# Point mutations in a minibinder against a LysM domain-containing protein

The starting design is a 76-residue minibinder whose two helices lie against a largely helical surface of its target, a LysM domain-containing protein from Thermomonosporaceae.

Target sequence, possibly a single domain of the protein: MTPPTLPPDPPTHVTVTPWDTPHSTLSGIAEDLYEDSAKWRDIYAANRDLIGDDPGGLRVGMQLALPPMEFYPGYVRSVAGALDEEGGAIGTKLADAMRRLDAIGNFWGGDDLGTKFYKGAEGQSGYETGTGRVLDGVVAFADFYHNVAGGLRAMADRHDDFEWENTVRVLETALKAAEK

Starting binder sequence: STVFKGEFKQIDKIEKYNKKVKKDLDYFKKKGGYDDIVEDFEITYEFLSDVTKQLRKDIKKLDKFLVDLLKALGLN

Predicted structure:
Amino acid sequence: MTPPTLPPDPPTHVTVTPWDTPHSTLSGIAEDLYEDSAKWRDIYAANRDLIGDDPGGLRVGMQLALPPMEFYPGYVRSVAGALDEEGGAIGTKLADAMRRLDAIGNFWGGDDLGTKFYKGAEGQSGYETGTGRVLDGVVAFADFYHNVAGGLRAMADRHDDFEWENTVRVLETALKAAEK
Amino acid sequence: STVFKGEFKQIDKIEKYNKKVKKDLDYFKKKGGYDDIVEDFEITYEFLSDVTKQLRKDIKKLDKFLVDLLKALGLN
């Protein structure tokens, strides 16, 4: 099973859906994708030849092109959801690996070779320190995914171009905590 | 441009530790006399290595996404 692409690709098209659904009108599509129904004009302009002279003349099954280079709040939220999903999956994989390592136990023994493997020697880290840093590092990245997801949602909620620095600070704080 | 310079350095450190453990296990195996337990450990540790590779893939794509978002917002 292949994990989802992270982040997911932005949508390039939207399908017109039946009456009484959000994607039955240009303004409904614009509200759903941009959280701004007035953006229907941009969608109409991109599909003028397909739709014709009446912007209300959509037909179920029409494939409408979305204007290029759009960071829609819905898309940003979908990226946040994918990050939460992947962070959870990493946490699950880590817990599974830790259980397997615990079940194996001390395979290196107590002789000189085993002790050098476990504790290290000559200023080099051994298995104890190295594995601990790997595991702590992976935990920190699972948390990082959730923190980025939170920042992206906060940005989408505000519809504000200037919240990026706050998102970066949230990420930096999470990484600093992980390094302790 | 990149947003996650520190994160890539941390992934590099994790990969370095994974590689060291793998090499130390290979040395045990070449000395001889080690049993299926070392093999089971290798399988488990390769699983951890695969998680780290996935982190790198994800962080690369997320970094590109955030760079593009920053450009769209007029921030560099």

The binder's first helix runs from target Phe141 and Phe144 toward target Leu113 and Phe117. The second returns alongside it, passing target Phe107, Lys93 and Tyr145 to end near Phe71 and Met155. All structures and outcomes here are computed predictions, not measurements. Each trial makes one mutation in the working design, the best binder up to that point.

## Trial 1: Tyr17Thr

Binder Tyr17, in the first helix, rests against target Gly130 and Arg133. Predicted binding after Tyr17Thr is tentatively unchanged. Threonine keeps the Gly130 contact and trades Arg133 for Val134, which may offset the loss of the ring. Tyrosine is retained.

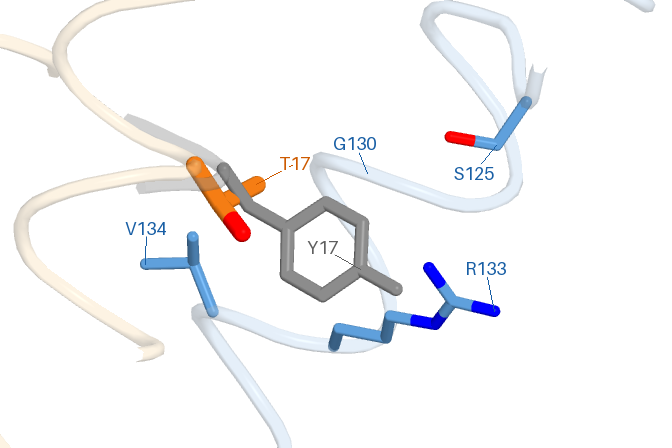
Tyr17Thr, with the old side chain in gray, the new one in orange, and target Ser125, Gly130, Arg133 and Val134 in blue. Only one of the repeated predictions is pictured each time, with dashes for its possible hydrogen bonds; only those that persist from model to model count as bonds in the text.

## Trial 2: Leu73Asn

Binder Leu73 contacts target Met155 from the end of the second helix. In the prediction, the Leu73Asn mutant looks neither better nor worse. The polar asparagine finds no stable partner, suggesting that the original contact contributes little. Leucine stays.

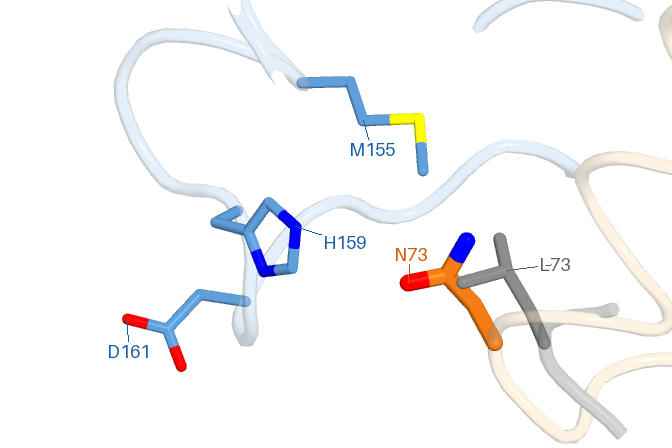
Leu73Asn near target Met155, His159 and Asp161.

## Trial 3: Lys61Ile

Binder Lys61, in the second helix, lies against Leu6 in a target loop. Should Lys61Ile be made, recognition of the target is expected to continue unaltered. Isoleucine reaches target Pro7 as well as Leu6, but added nonpolar contact with this loop apparently brings no net benefit. The mutation is set aside.

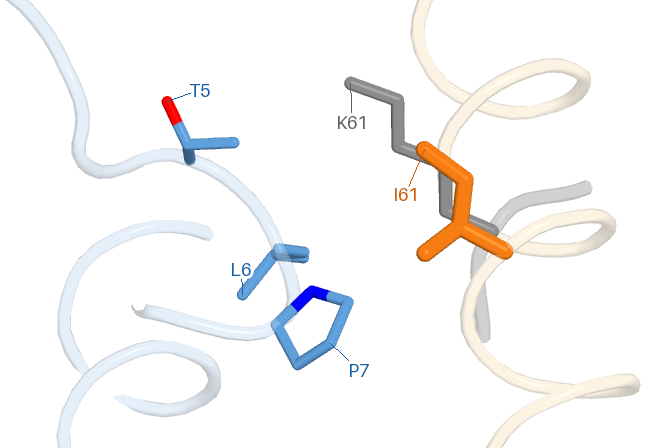
Lys61Ile beside target Thr5, Leu6 and Pro7.

## Trial 4: Phe4Leu

Binder Phe4, in the loop before the first helix, meets target Phe144. For Phe4Leu, the computed call is improved binding relative to the working design, and the mutation is carried forward.

Leucine only grazes target Phe144 and Leu175, while distant binder Phe28 gains contact with target Phe107. A smaller, more flexible side chain may let the binder settle better, although the local contacts do not explain the gain.

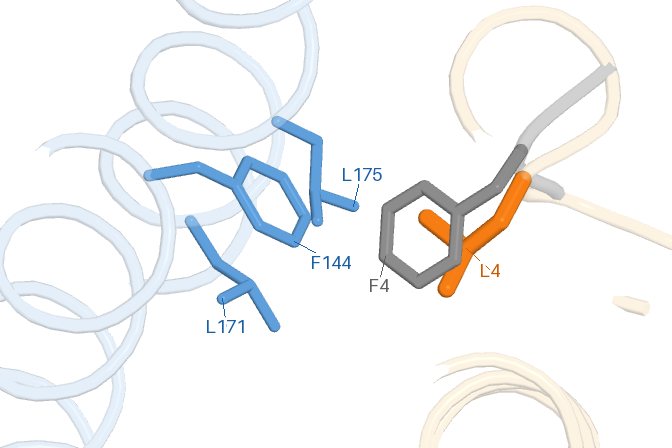
Phe4Leu with target Phe144, Leu171 and Leu175.

## Trial 5: Leu4Val

Leu4Val shortens the binder residue that now brushes target Phe144 and Leu175. This mutation is predicted to impair binding, so leucine stays.

Valine keeps the same light contacts. Others appear elsewhere, but the losses include the packing of binder Ile14 against target Phe141 and binder Asp58 against target Tyr145. Since leucine outperforms both phenylalanine and valine, the position may favor intermediate size or branching farther from the backbone.

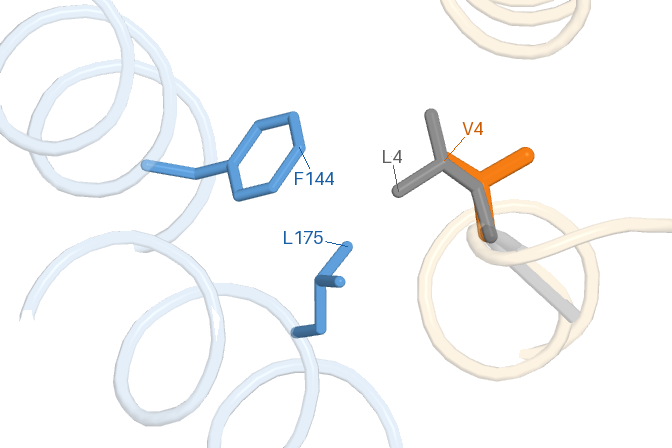
Leu4Val with target Phe144 and Leu175.

## Trial 6: Leu69Tyr

Binder Leu69, late in the second helix, touches target Phe71 and Met155. With Leu69Tyr in place, modelled binding is about the same as for the working design. The larger ring also reaches target Val76 and Leu152, but binder Leu73 loses target Met155, so the changes may cancel. Leucine is retained.

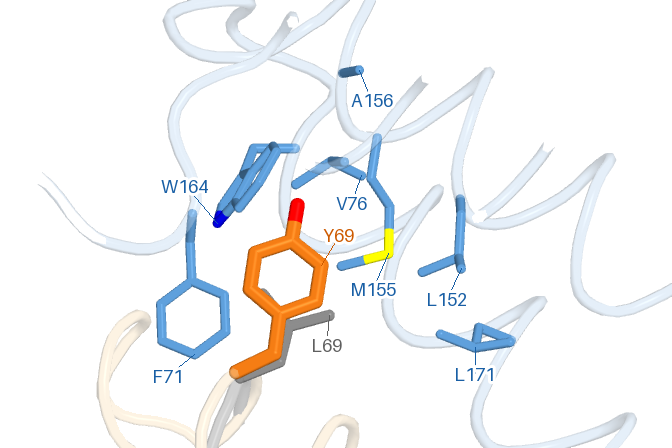
Leu69Tyr among target residues including Phe71, Val76, Leu152 and Met155.

## Trial 7: Leu62Val

Binder Leu62, in the second helix, sits against target Leu83 and Phe144. Predicted binding after Leu62Val is tentatively reduced, and leucine stays. Valine only skims those residues and target Pro7, and binder Asp58 loses target Leu6. The shorter side chain probably cannot reach far enough to fill this hydrophobic site.

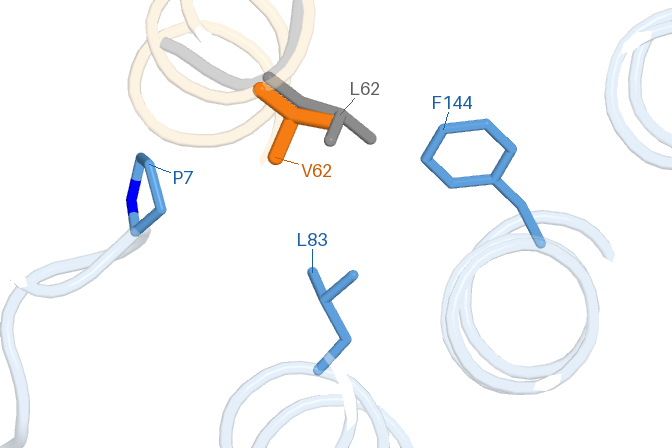
Leu62Val with target Pro7, Leu83 and Phe144.

## Trial 8: Val51Ile

Binder Val51, midway along the second helix, makes only marginal contact with target Lys93 and Val138. The Val51Ile mutant looks like an improvement in predicted binding and becomes the working design.

Isoleucine sits more firmly against both residues, with no contact changes elsewhere. Its extra carbon probably fills a gap between Val138 and the nonpolar stem of Lys93.

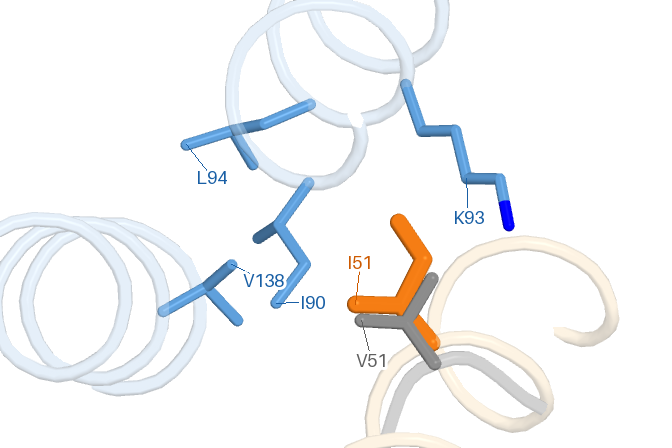
Val51Ile with target Ile90, Lys93, Leu94 and Val138.

## Trial 9: Leu66Ile

Binder Leu66, in the second helix, contacts target Leu175. Should Leu66Ile be made, recognition is predicted to remain as it is. Isoleucine keeps the same partner, suggesting that this contact tolerates either branching pattern. The mutation is not adopted.

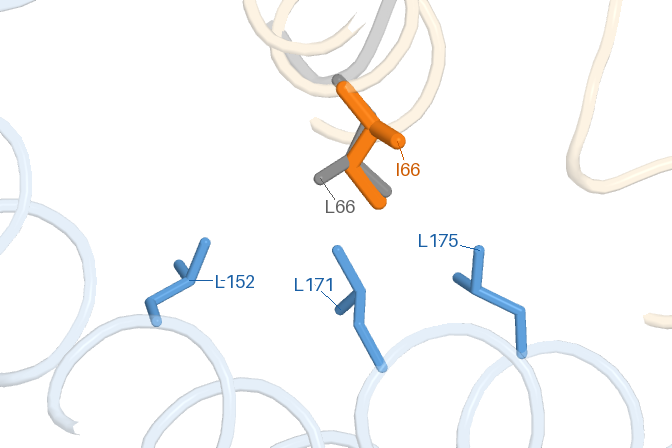
Leu66Ile near target Leu152, Leu171 and Leu175.

## Trial 10: Phe28Ile

Binder Phe28, late in the first helix, meets the aromatic target residues Phe107, Trp108 and Phe117. For Phe28Ile, the computed call is unchanged binding, and phenylalanine stays.

Isoleucine contacts target Leu113 and Phe117. Binder Val21, Leu25 and Tyr34 gain packing while binder Tyr17 and Tyr45 lose hydrogen bonds, a redistribution that may balance out.

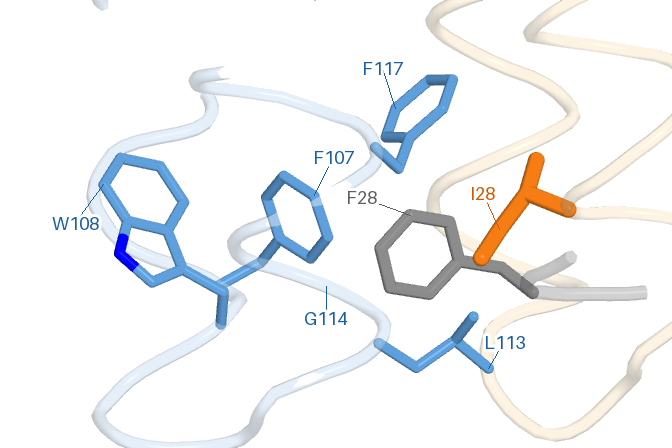
Phe28Ile with target Phe107, Trp108, Leu113 and Phe117.

## Trial 11: Phe28Val

Phe28Val places a still smaller binder residue beside the same aromatic cluster. This mutation does not move predicted binding and is set aside. Valine retains only target Phe117, and the surrounding contacts shift as they do with isoleucine. The ring therefore seems dispensable, perhaps because neighboring residues compensate.

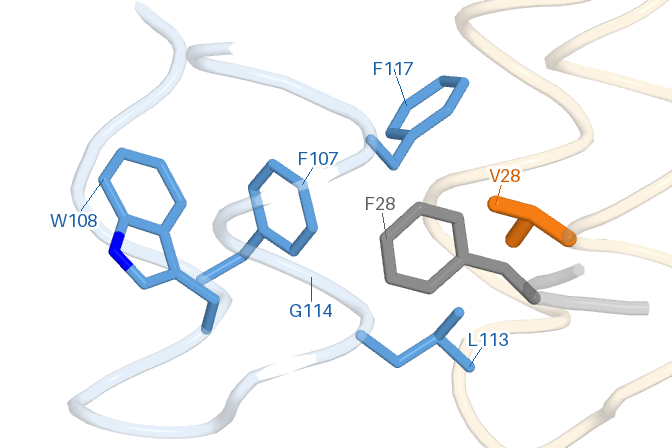
Phe28Val with target Phe107, Trp108, Leu113 and Phe117.

## Trial 12: Lys57Glu

Binder Lys57, in the second helix, lightly touches target Leu6. With Lys57Glu in place, expected binding roughly matches that of the working design. Glutamate has no persistent target contact, so the position is probably too peripheral for the charge reversal to matter. Lysine is retained.

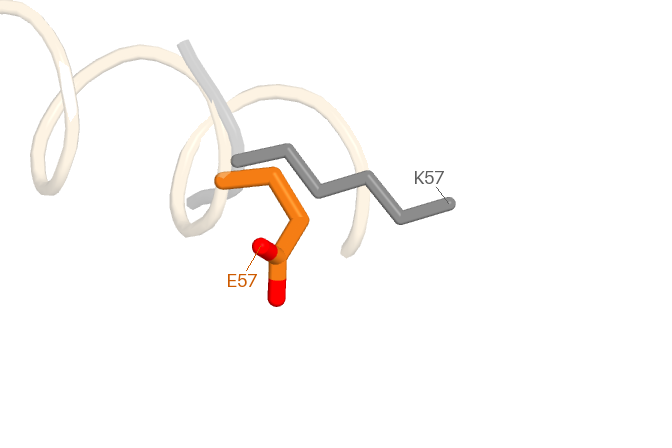
Lys57Glu, with no target residue close enough to be drawn.

## Trial 13: Phe41Leu

Binder Phe41, early in the second helix, contacts target Leu101, Ile104, Phe107 and Tyr127. Predicted binding after Phe41Leu is tentatively improved, and the mutation is carried forward.

Leucine lies against target Phe117 and Tyr127. Binder Tyr17 gives up its hydrogen bond to target Arg133 and bonds to the side chain and backbone of target Thr131, while binder Ile14 loses target Gly137 and Phe141. Removing the bulky ring may allow the helices to seat more favorably.

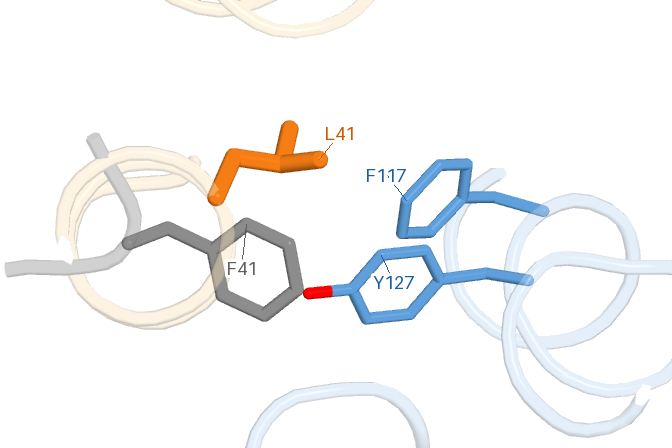
Phe41Leu with target Phe117 and Tyr127, the old binder superimposed on the new pose.

## Trial 14: Ile59Val

Binder Ile59, in the second helix, touches target Phe141, Phe144 and Tyr145. The Ile59Val mutant looks neutral in the prediction, and isoleucine stays. Valine keeps only Phe141, and the contacts do not explain why this loss is tolerated.

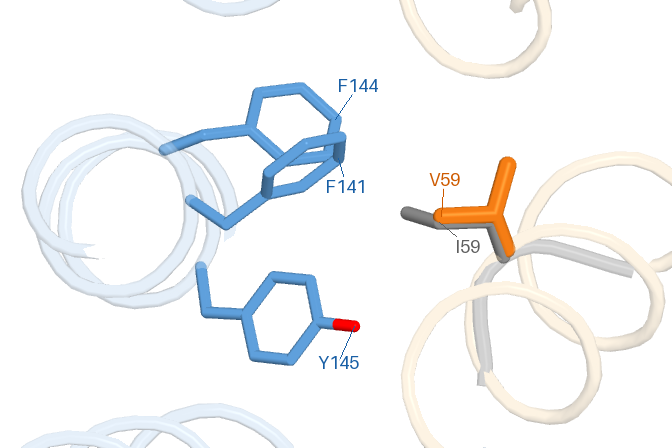
Ile59Val with target Phe141, Phe144 and Tyr145.

## Trial 15: Tyr34His

Binder Tyr34, in the loop between the helices, rests on target Asp111 and Leu113 and hydrogen-bonds to the aspartate. Should Tyr34His be made, recognition is expected to hold steady. Histidine preserves the hydrogen bond and the Leu113 contact, which probably makes it an adequate substitute. Tyrosine is retained.

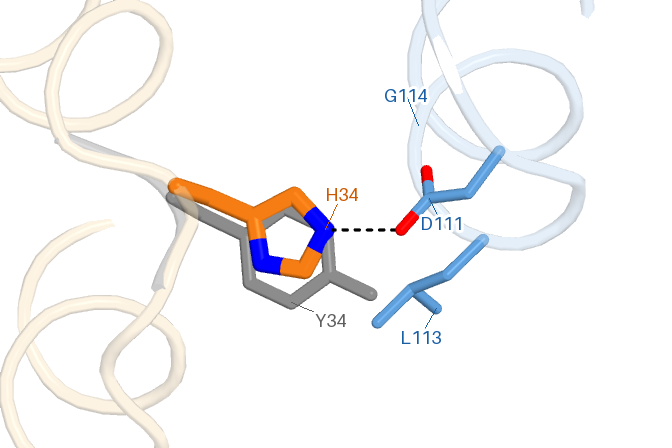
Tyr34His with target Asp111, Leu113 and Gly114.

## Trial 16: Lys61Leu

Binder Lys61 now lies along target Thr5, Leu6 and Pro7. For Lys61Leu, the computed call is no change relative to the working design, so lysine stays. Leucine touches only Leu6, while binder Phe65, Asp68 and Ala72 pick up target Phe71. As with isoleucine, greater hydrophobicity here seems to offer no advantage.

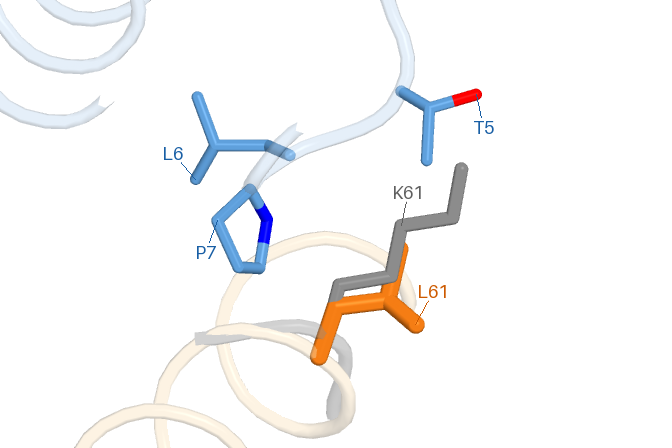
Lys61Leu beside target Thr5, Leu6 and Pro7.

## Trial 17: Tyr17Trp

Binder Tyr17 now contacts target Gly130, Thr131 and Val134, with hydrogen bonds to Thr131. Tyr17Trp leaves predicted binding essentially where it is and is not adopted. Tryptophan adds contact with target Tyr127 and still bonds to the Thr131 side chain, but loses the backbone bond, plausibly an even exchange.

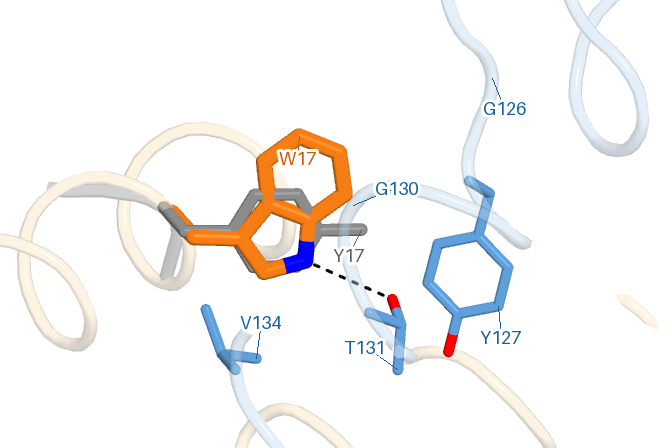
Tyr17Trp with target Tyr127, Gly130, Thr131 and Val134.

## The design carrying Phe4Leu, Phe41Leu and Val51Ile

The best design overall combines these three mutations. Its predicted binding is far better than that of the starting design, and its interface is modelled with confidence.

Final binder sequence: STVLKGEFKQIDKIEKYNKKVKKDLDYFKKKGGYDDIVEDLEITYEFLSDITKQLRKDIKKLDKFLVDLLKALGLN

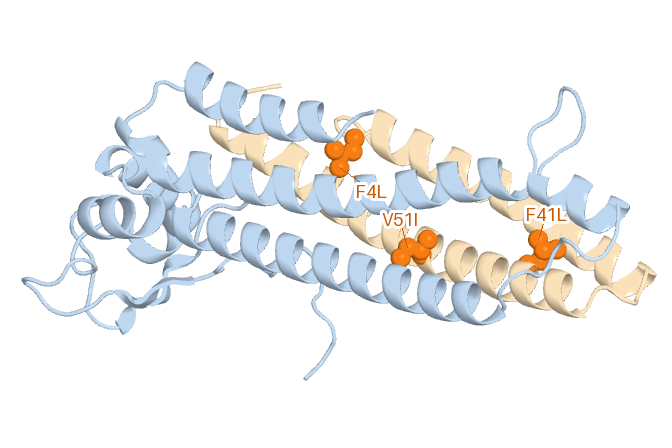
The final complex, with the target in pale blue, the binder in pale orange and the side chains that differ from the start as orange spheres.

## What the predictions favor against this target

The predictions favor a long hydrophobic face spanning both binder helices. Binder Ile11, Leu55, Ile59 and Leu62 cover the aromatic patch around target Phe141 and Phe144. Binder Phe47 and Ile51 meet target Lys93 and Val138, while binder Ile37 and Leu41 cover target Phe107, Phe117 and Tyr127. Polar contacts accompany this face, although no trial tests them directly: binder Asp40 and Thr44 hydrogen-bond to target Tyr127, and binder Glu46 and Asp50 form salt bridges with target Arg100 and Lys93, respectively.

The clearest preferences are for aliphatic side chains of suitable size: leucine at binder positions 4, 41 and 62, and isoleucine at 51. The choices to avoid are valine at 4, 51 and 62, where it appears too short, and phenylalanine at 4 and 41, where it may be too bulky. Binder positions 17, 28, 34, 57, 59, 61, 66, 69 and 73 tolerate the substitutions tried without benefiting from them. Predicted binding thus seems to depend more on fit at particular sites than on simply adding bulk or hydrophobic surface.